Side-chain swaps in a minibinder against an Alkalibacillus SLAP domain-containing protein

The binder covered a surface of the Alkalibacillus SLAP domain-containing protein formed by helical segments near the N-terminus, an adjoining face of strands and the surrounding loops. The binder was a helical protein of 90 residues. All structures were computed, as was every verdict on whether binding rose, fell or held; nothing was measured.

Target sequence: MQKLVYERNWENNLAEKDRNYIEEIFDNLSFDHSRKVDFTYLWQAINHRDDLLVTAIVHNLSGEDVLFNETVVEYVGVAKNQFSLPVTLNAHTSMPWTFIFPSYKSAEKVSELVAPELE

Starting binder, the first working design: MSEVKEFLKELVELIKSPNFTIDKYSDFMHENPIMKEFKEELIGLIDFYVEIKYAKDKEDALDIVGGFAEYVFGEEGLELFEEVMEELNQ

Computed backbone of the complex, before any changes:
């Protein structure tokens, strides 16, 4: 029922080993269907500007389409920011995405993202 | 000119172009055969796409390309990138 999709530029730029890792994780997930939107952590990095890049699978577990428009996403206890995604996440659809949290000096690994406005 | 240096030159020229868009970066990376081997062997290439997409300006994007050149092609890649940048600034 839940479907994994890739945004076009993700499809074009995603390395094969990363794709296989994402798909392996996705195929073994159990979903909490009491939630509308949920996240599965994949990896993180710190870039040259000291931004924290957190890559996760975004899950729309609901029967309606979801749009991220200036939507708060929190890397729990570490950082939060607002994000607008360029695509609508269709009902019962999952998509990997990278969330950028600026001015972060430490690579603490919490492995949990939330979108409180979309719960 | 080596294949790596020619690839880096084309990428730098693309980013410096006044009509540059992230879709053009994505198409260039997807269609260029030099990247086929590295898409099979490396991890984390998507992070460079994300960084280019959200680069502050062209100078920032070119700094990211320097890091990309070193990651994908090693020290030789970074040296070739620096040669390309020096040549294009003349």
């Amino acid at each position: 029922m839940q479907k994994l999709v890739y945004e076009r530029n993700w499809e074009n730029n995603l390395a094969e080993k990363d794709r296989n890792y994402i798909e392996e994780i996705f195929d073994n997930l159990s979903f909490d269907h009491s939630r509308k939107v949920d996240f599965t952590y994949l990896w993180q990095a710190i870039n040259h500007r000291d931004d924290l890049l957190v890559t996760a699978i975004v899950h729309n577990l609901s029967g309606e389409d979801v749009l991220f428009n200036e939507t708060v996403v929190e890397y729990v206890g570490v950082a939060k920011n607002q994000f607008s995604l360029p695509v609508t996440l269709n009902a019962h659809t999952s998509m990997p995405w990278t969330f950028i949290f600026p001015s972060y000096k430490s690579a603490e690994k919490v492995s949990e993202l939330v979108a409180p406005e979309l719960e | 000119m080596s294949e790596v240096k020619e690839f880096l030159k084309e990428l730098v020229e693309l980013i410096k172009s006044p009509n540059f868009t992230i879709d053009k970066y994505s198409d260039f990376m997807h269609e260029n055969p030099i990247m086929k081997e590295f898409k099979e062997e490396l991890i984390g290439l998507i992070d460079f796409y994300v960084e280019i997409k959200y680069a502050k300006d062209k100078e920032d994007a070119l700094d990211i390309v320097g890091g990309f050149a070193e990651y994908v092609f090693g020290e030789e890649g970074l040296e070739l990138f620096e040669e390309v940048m020096e040549e294009l600034n003349q």

1. When V50I was applied to the binder, predicted binding went down. Val50, in binder helix 4, had rested against target Thr98 and Ile100. Isoleucine kept only Thr98, and binder Ile46 lost target Trp43, suggesting that the extra methyl group fitted poorly. Valine was retained.

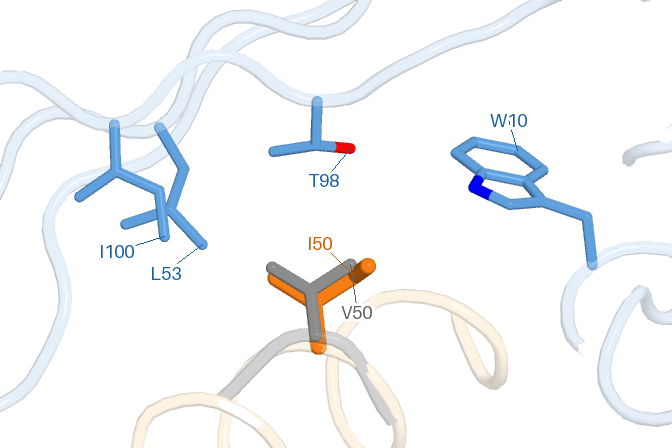
V50I near target Trp10, Leu53, Thr98 and Ile100, with the old side chain gray, the new one orange and target residues blue. Dashes in these pictures mark polar contacts in a single prediction; a bond that most other predictions lack is treated as absent in the text.

2. It seemed that S26P+E40I left predicted affinity far lower, and the mutant was dropped. Binder Ser26 had hydrogen-bonded to target Asn9, Asn12 and Asn13, while Glu40 lay near target Glu16. The mutant could not be placed reliably. Proline lacks a hydroxyl and can distort a helix, but its effect was not isolated.

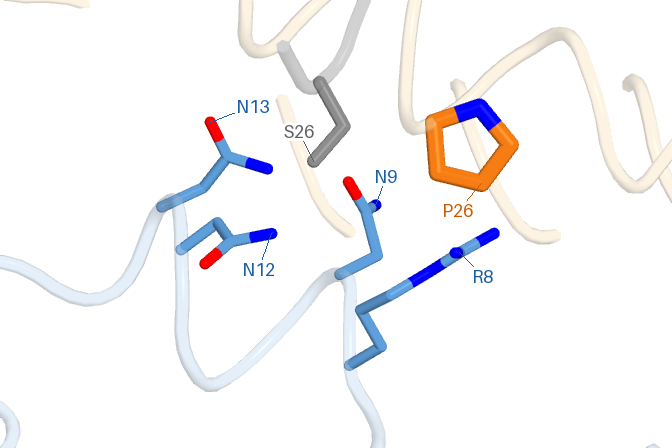
S26P beside target Arg8, Asn9, Asn12 and Asn13.

3. The computed effect of M29D on target engagement was a large reduction. Met29, in binder helix 2, had only grazed target Asn13, and aspartate made no consistent contact. Binder Asp23 and Ser26 lost hydrogen bonds to target Asn9 and Asn12, respectively. Methionine, which was kept, may have supported the helix that presented them.

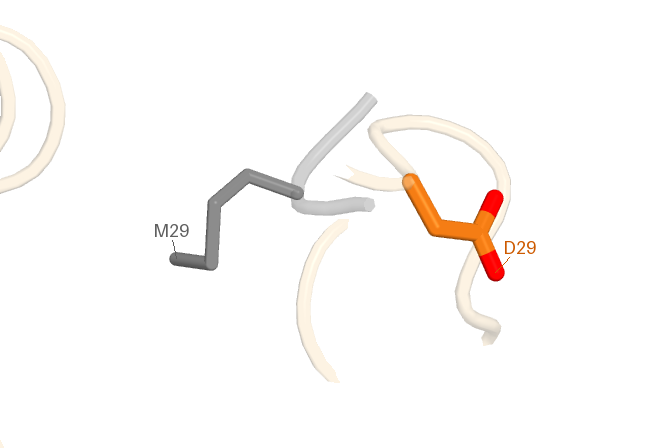
M29D, with the old binder laid onto the new pose and no target residue close enough to draw.

4. E40G+D47E rendered the binder about as potent as the working design, by prediction. Glycine removed a negative charge near target Glu16, but backbone hydrogen bonds to target Glu16 and Lys17 disappeared. Binder Glu47 preserved the hydrogen bond to target Trp43 and reached Leu53. Gains and losses may have cancelled, and neither swap was adopted.

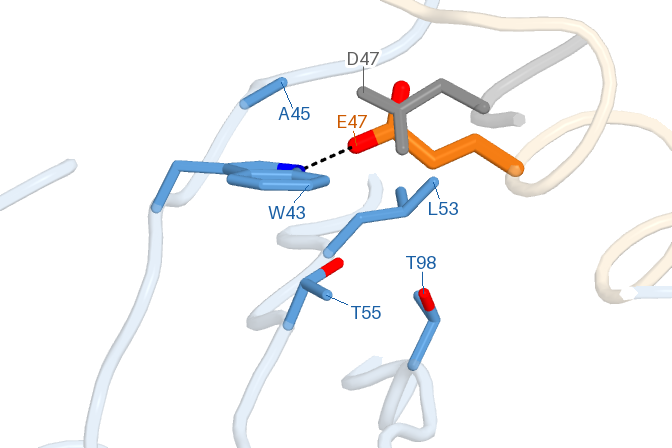
D47E among target Trp43, Ala45, Leu53, Thr55 and Thr98.

5. For S26Q+E51L, the computed call was far worse. The swaps replaced the small serine facing the target's helical asparagines and the glutamate lying against target Asn47. No dependable binding mode emerged, so contacts could not explain the loss. Glutamine may have been too long for the serine's site, though Leu51 could also have been responsible. Both were discarded.

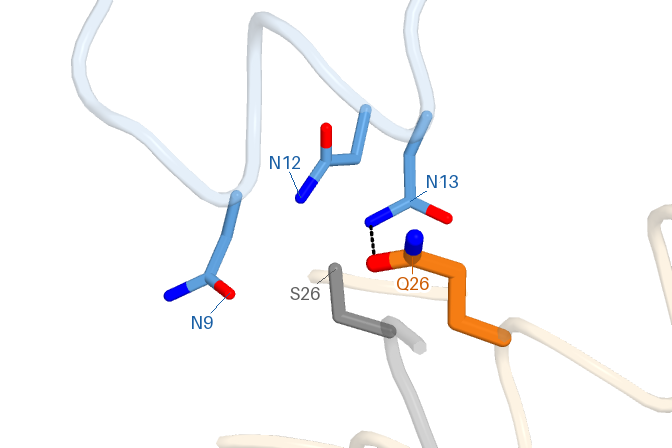
S26Q facing target Asn9, Asn12 and Asn13.

6. The H30R+E40D mutant's predicted affinity sank far below that of the working design, which stood. Binder Arg30 touched target Asn12 as histidine had, and Asp40 left a negative charge near target Glu16. Elsewhere, hydrogen bonds to target Asn12 and Lys17 and a contact with Leu14 were lost. These shifts did not readily account for so large a drop.

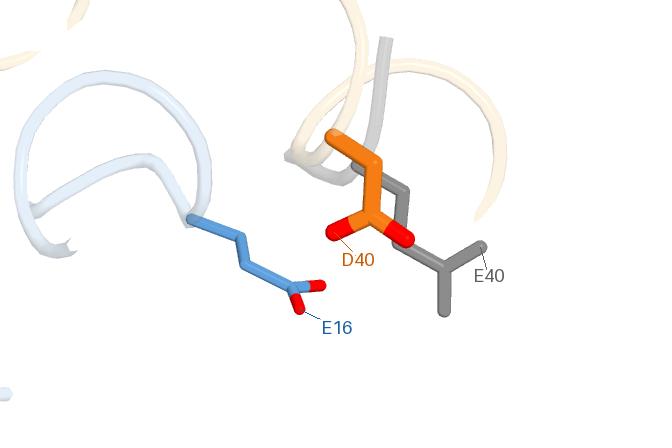
E40D next to target Glu16.

7. With E41D+Y54M applied, modelled binding went down sharply. The backbone of binder Glu41 had hydrogen-bonded to target Lys17, whereas Asp41 had no lasting contact. Met54 still met target Ile100, but without tyrosine's ring or hydroxyl. Either that change or aspartate's weaker preference for helices could have mattered, and neither swap was kept.

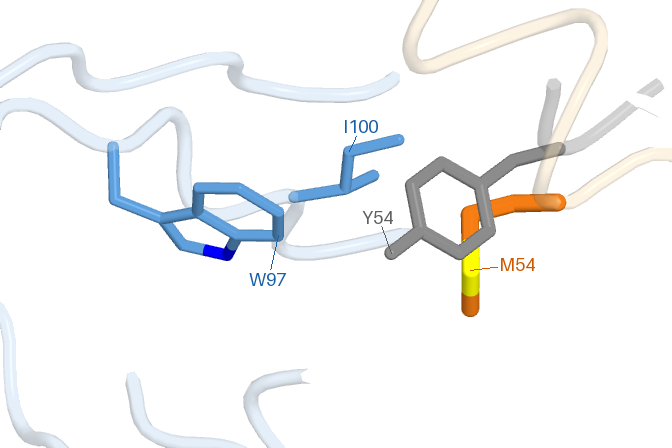
Y54M near target Trp97 and Ile100.

8. Y49D+E51F appeared to leave predicted affinity much lower, and the mutant was set aside. Binder Tyr49 had lain against target Asn9 and Asn13 and hydrogen-bonded to Asn9, while Glu51 had touched target Asn47. The new complex was too uncertain to interpret. Trading one ring for a short acid and adding another at a polar site were both plausible liabilities.

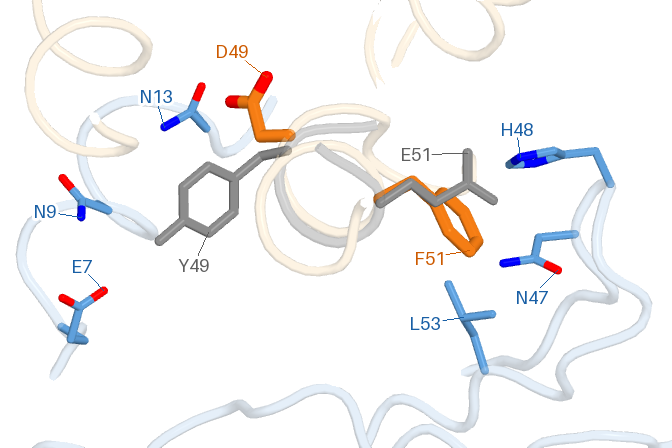
Y49D+E51F laid onto the earlier design's pose, with target Glu7, Asn9, Asn13, Asn47, His48 and Leu53.

9. The predicted effect of I64L on target engagement was a reduction. Both side chains, in binder helix 5, touched target His48. The hydrogen bond from the binder Glu41 backbone to target Lys17 was lost, but the local contacts offered no explanation. Isoleucine stayed.

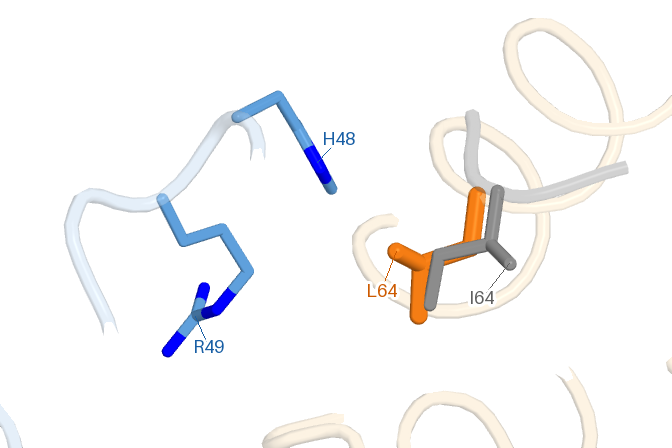
I64L beside target His48 and Arg49.

10. I43T+D47N was predicted to render the binder more potent, and the mutant became the working design. In a binder loop, Thr43 hydrogen-bonded to target Lys17, which isoleucine had merely rested against. Binder Asn47 gave up aspartate's hydrogen bond to target Trp43 and met Leu53, a nonpolar neighbor that may prefer an uncharged partner. Binder Tyr49 also gained target Glu7 and Trp10. The contributions of the two swaps could not be separated.

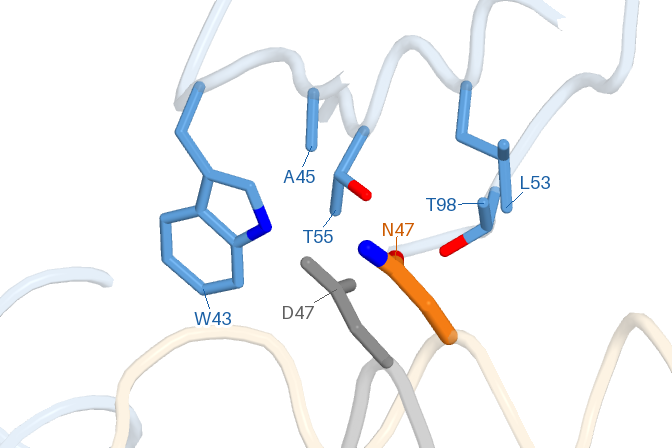
D47N among target Trp43, Ala45, Leu53, Thr55 and Thr98.

11. For D23L+T43D, the predicted call was worse. Leucine gave up binder Asp23's salt bridge to target Arg8 and its hydrogen bond to Asn9. Binder Asp43 formed a salt bridge with target Lys17 but also approached Asp18, where repulsion may have offset the gain. The working design was unchanged.

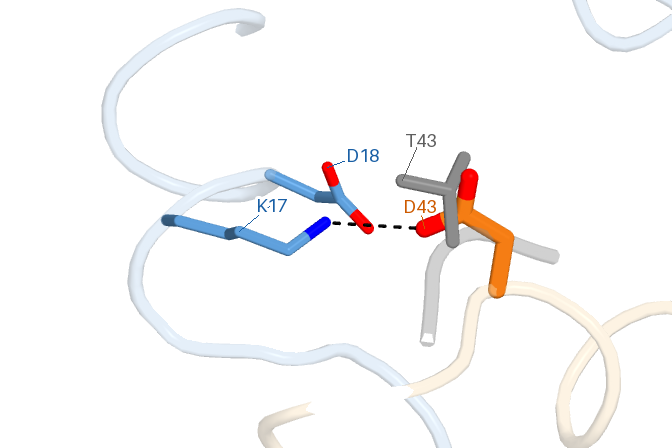
T43D near target Lys17 and Asp18.

12. The Y49F+V50L mutant's computed affinity fell far below that of the working design. Lacking the hydroxyl, binder Phe49 lost the hydrogen bond to target Glu7; it also left Trp10 and Trp97, keeping Asn9 and Asn13. Leu50 held target Thr98 but not Ile100. Neither swap was carried forward.

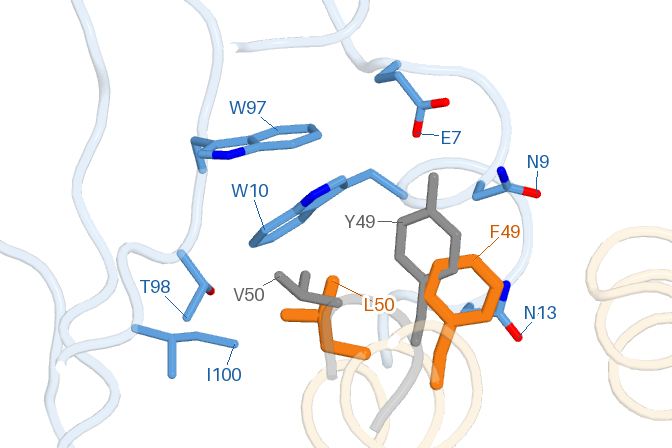
Y49F+V50L with target Glu7, Asn9, Trp10, Asn13, Trp97, Thr98 and Ile100.

13. When V50L was applied alone, predicted binding went down, and valine was again kept. Leucine exchanged target Ile100 for Trp10 and Trp97, while binder Tyr49 lost Trp97. As with isoleucine, the larger side chain seemed to disturb a neighbor. The drop was smaller than in mutant 12, implying that Y49F had added to that loss.

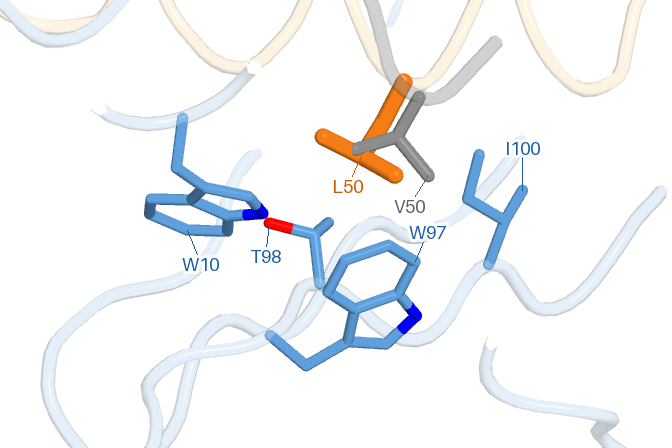
V50L among target Trp10, Trp97, Thr98 and Ile100.

14. It seemed that K53Y left predicted affinity higher, and the swap entered the working design. Like the lysine it replaced in binder helix 4, tyrosine lay against target Pro86 and Trp97, and binder Val50 now reached target Trp10. A flat aromatic ring probably complemented the proline and tryptophan rings better than a flexible, charged chain.

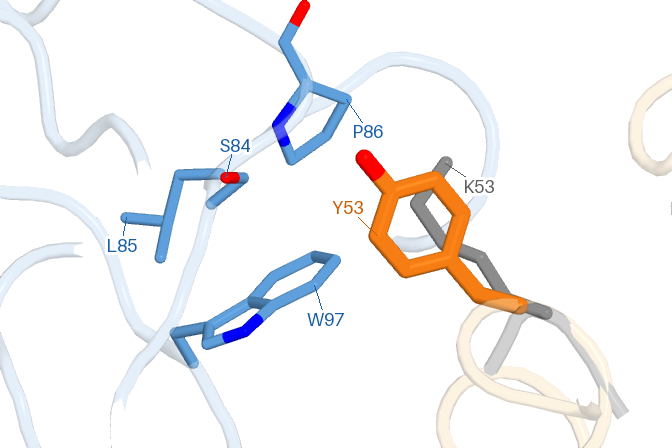
K53Y beside target Ser84, Leu85, Pro86 and Trp97.

15. The computed effect of E41K+G67A on target engagement was an improvement, and both swaps were adopted. Binder Glu41 had by then only brushed target Lys17; Lys41 restored the backbone hydrogen bond. Ala67 settled against target His48, which glycine had scarcely reached. Alanine may also have steadied helix 5, although neither swap was tested alone.

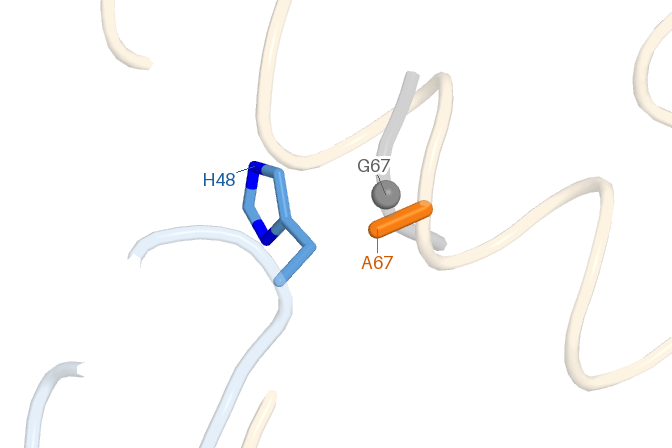
G67A next to target His48.

16. E40K+Y49R was predicted to render the binder far less potent, and the mutant was rejected. Binder Lys40 removed the acid near target Glu16 but made little contact there. Binder Arg49 stayed against target Asn9 and hydrogen-bonded to Asn13, yet lost tyrosine's hydrogen bonds to Glu7 and Asn9 and its contacts with Trp10 and Trp97. Loss of the tyrosine was the likelier cause, though it was not isolated.

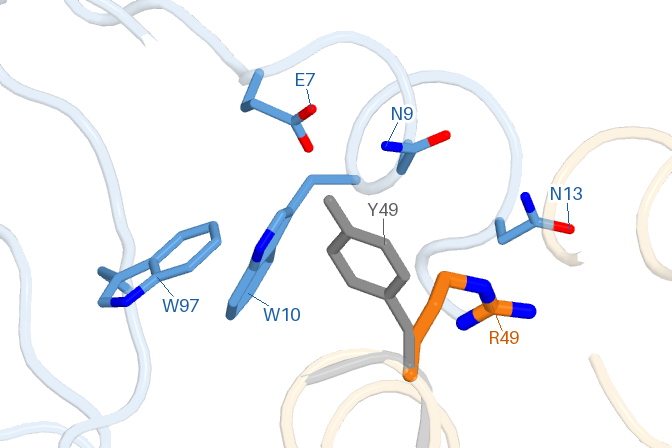
Y49R with target Glu7, Asn9, Trp10, Asn13 and Trp97.

Mutant 15 was the best design overall, carrying E41K+I43T+D47N+K53Y+G67A. It was predicted to bind far better than the starting binder, with a confidently modelled interface.

Final sequence: MSEVKEFLKELVELIKSPNFTIDKYSDFMHENPIMKEFKEKLTGLINFYVEIYYAKDKEDALDIVGAFAEYVFGEEGLELFEEVMEELNQ

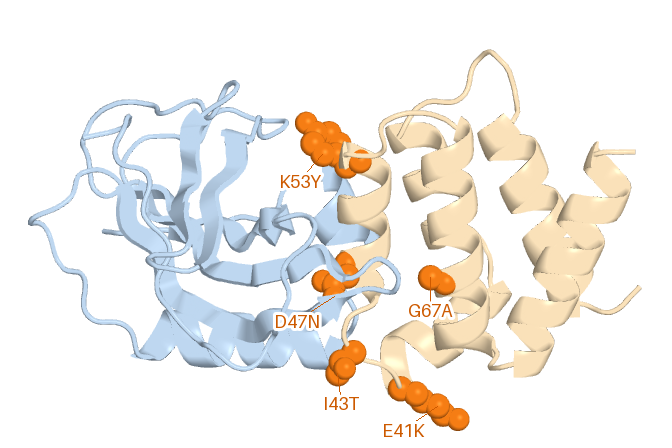
The final complex, with the target pale blue, the binder pale orange and side chains that differ from the start as orange spheres.

The predictions favored a binder whose helix 4 covered the target's nonpolar patch around Trp10, Pro86 and Trp97. This role fell to binder Ile46, a compact Val50 and tyrosines at 49, 53 and 54, with Tyr49 also hydrogen-bonding to target Glu7 and Asn9. Around that patch, they favored a small hydroxyl at binder 26 for target Asn9 and Asn13, and acids at 27, 60 and 63 for target Arg8 and Arg49. As parts of paired swaps, they also favored neutral polar residues at binder 43 and 47, lysine at 41 and alanine at 67.

The predictions argued against larger aliphatic side chains at binder 50, an acid in place of Met29 and leucine at 64. Every mutant that replaced Ser26, Tyr49 or Glu51 fared far worse, though each carried a second swap. No mutant that removed the acid at binder 40 improved predicted binding, despite its proximity to target Glu16.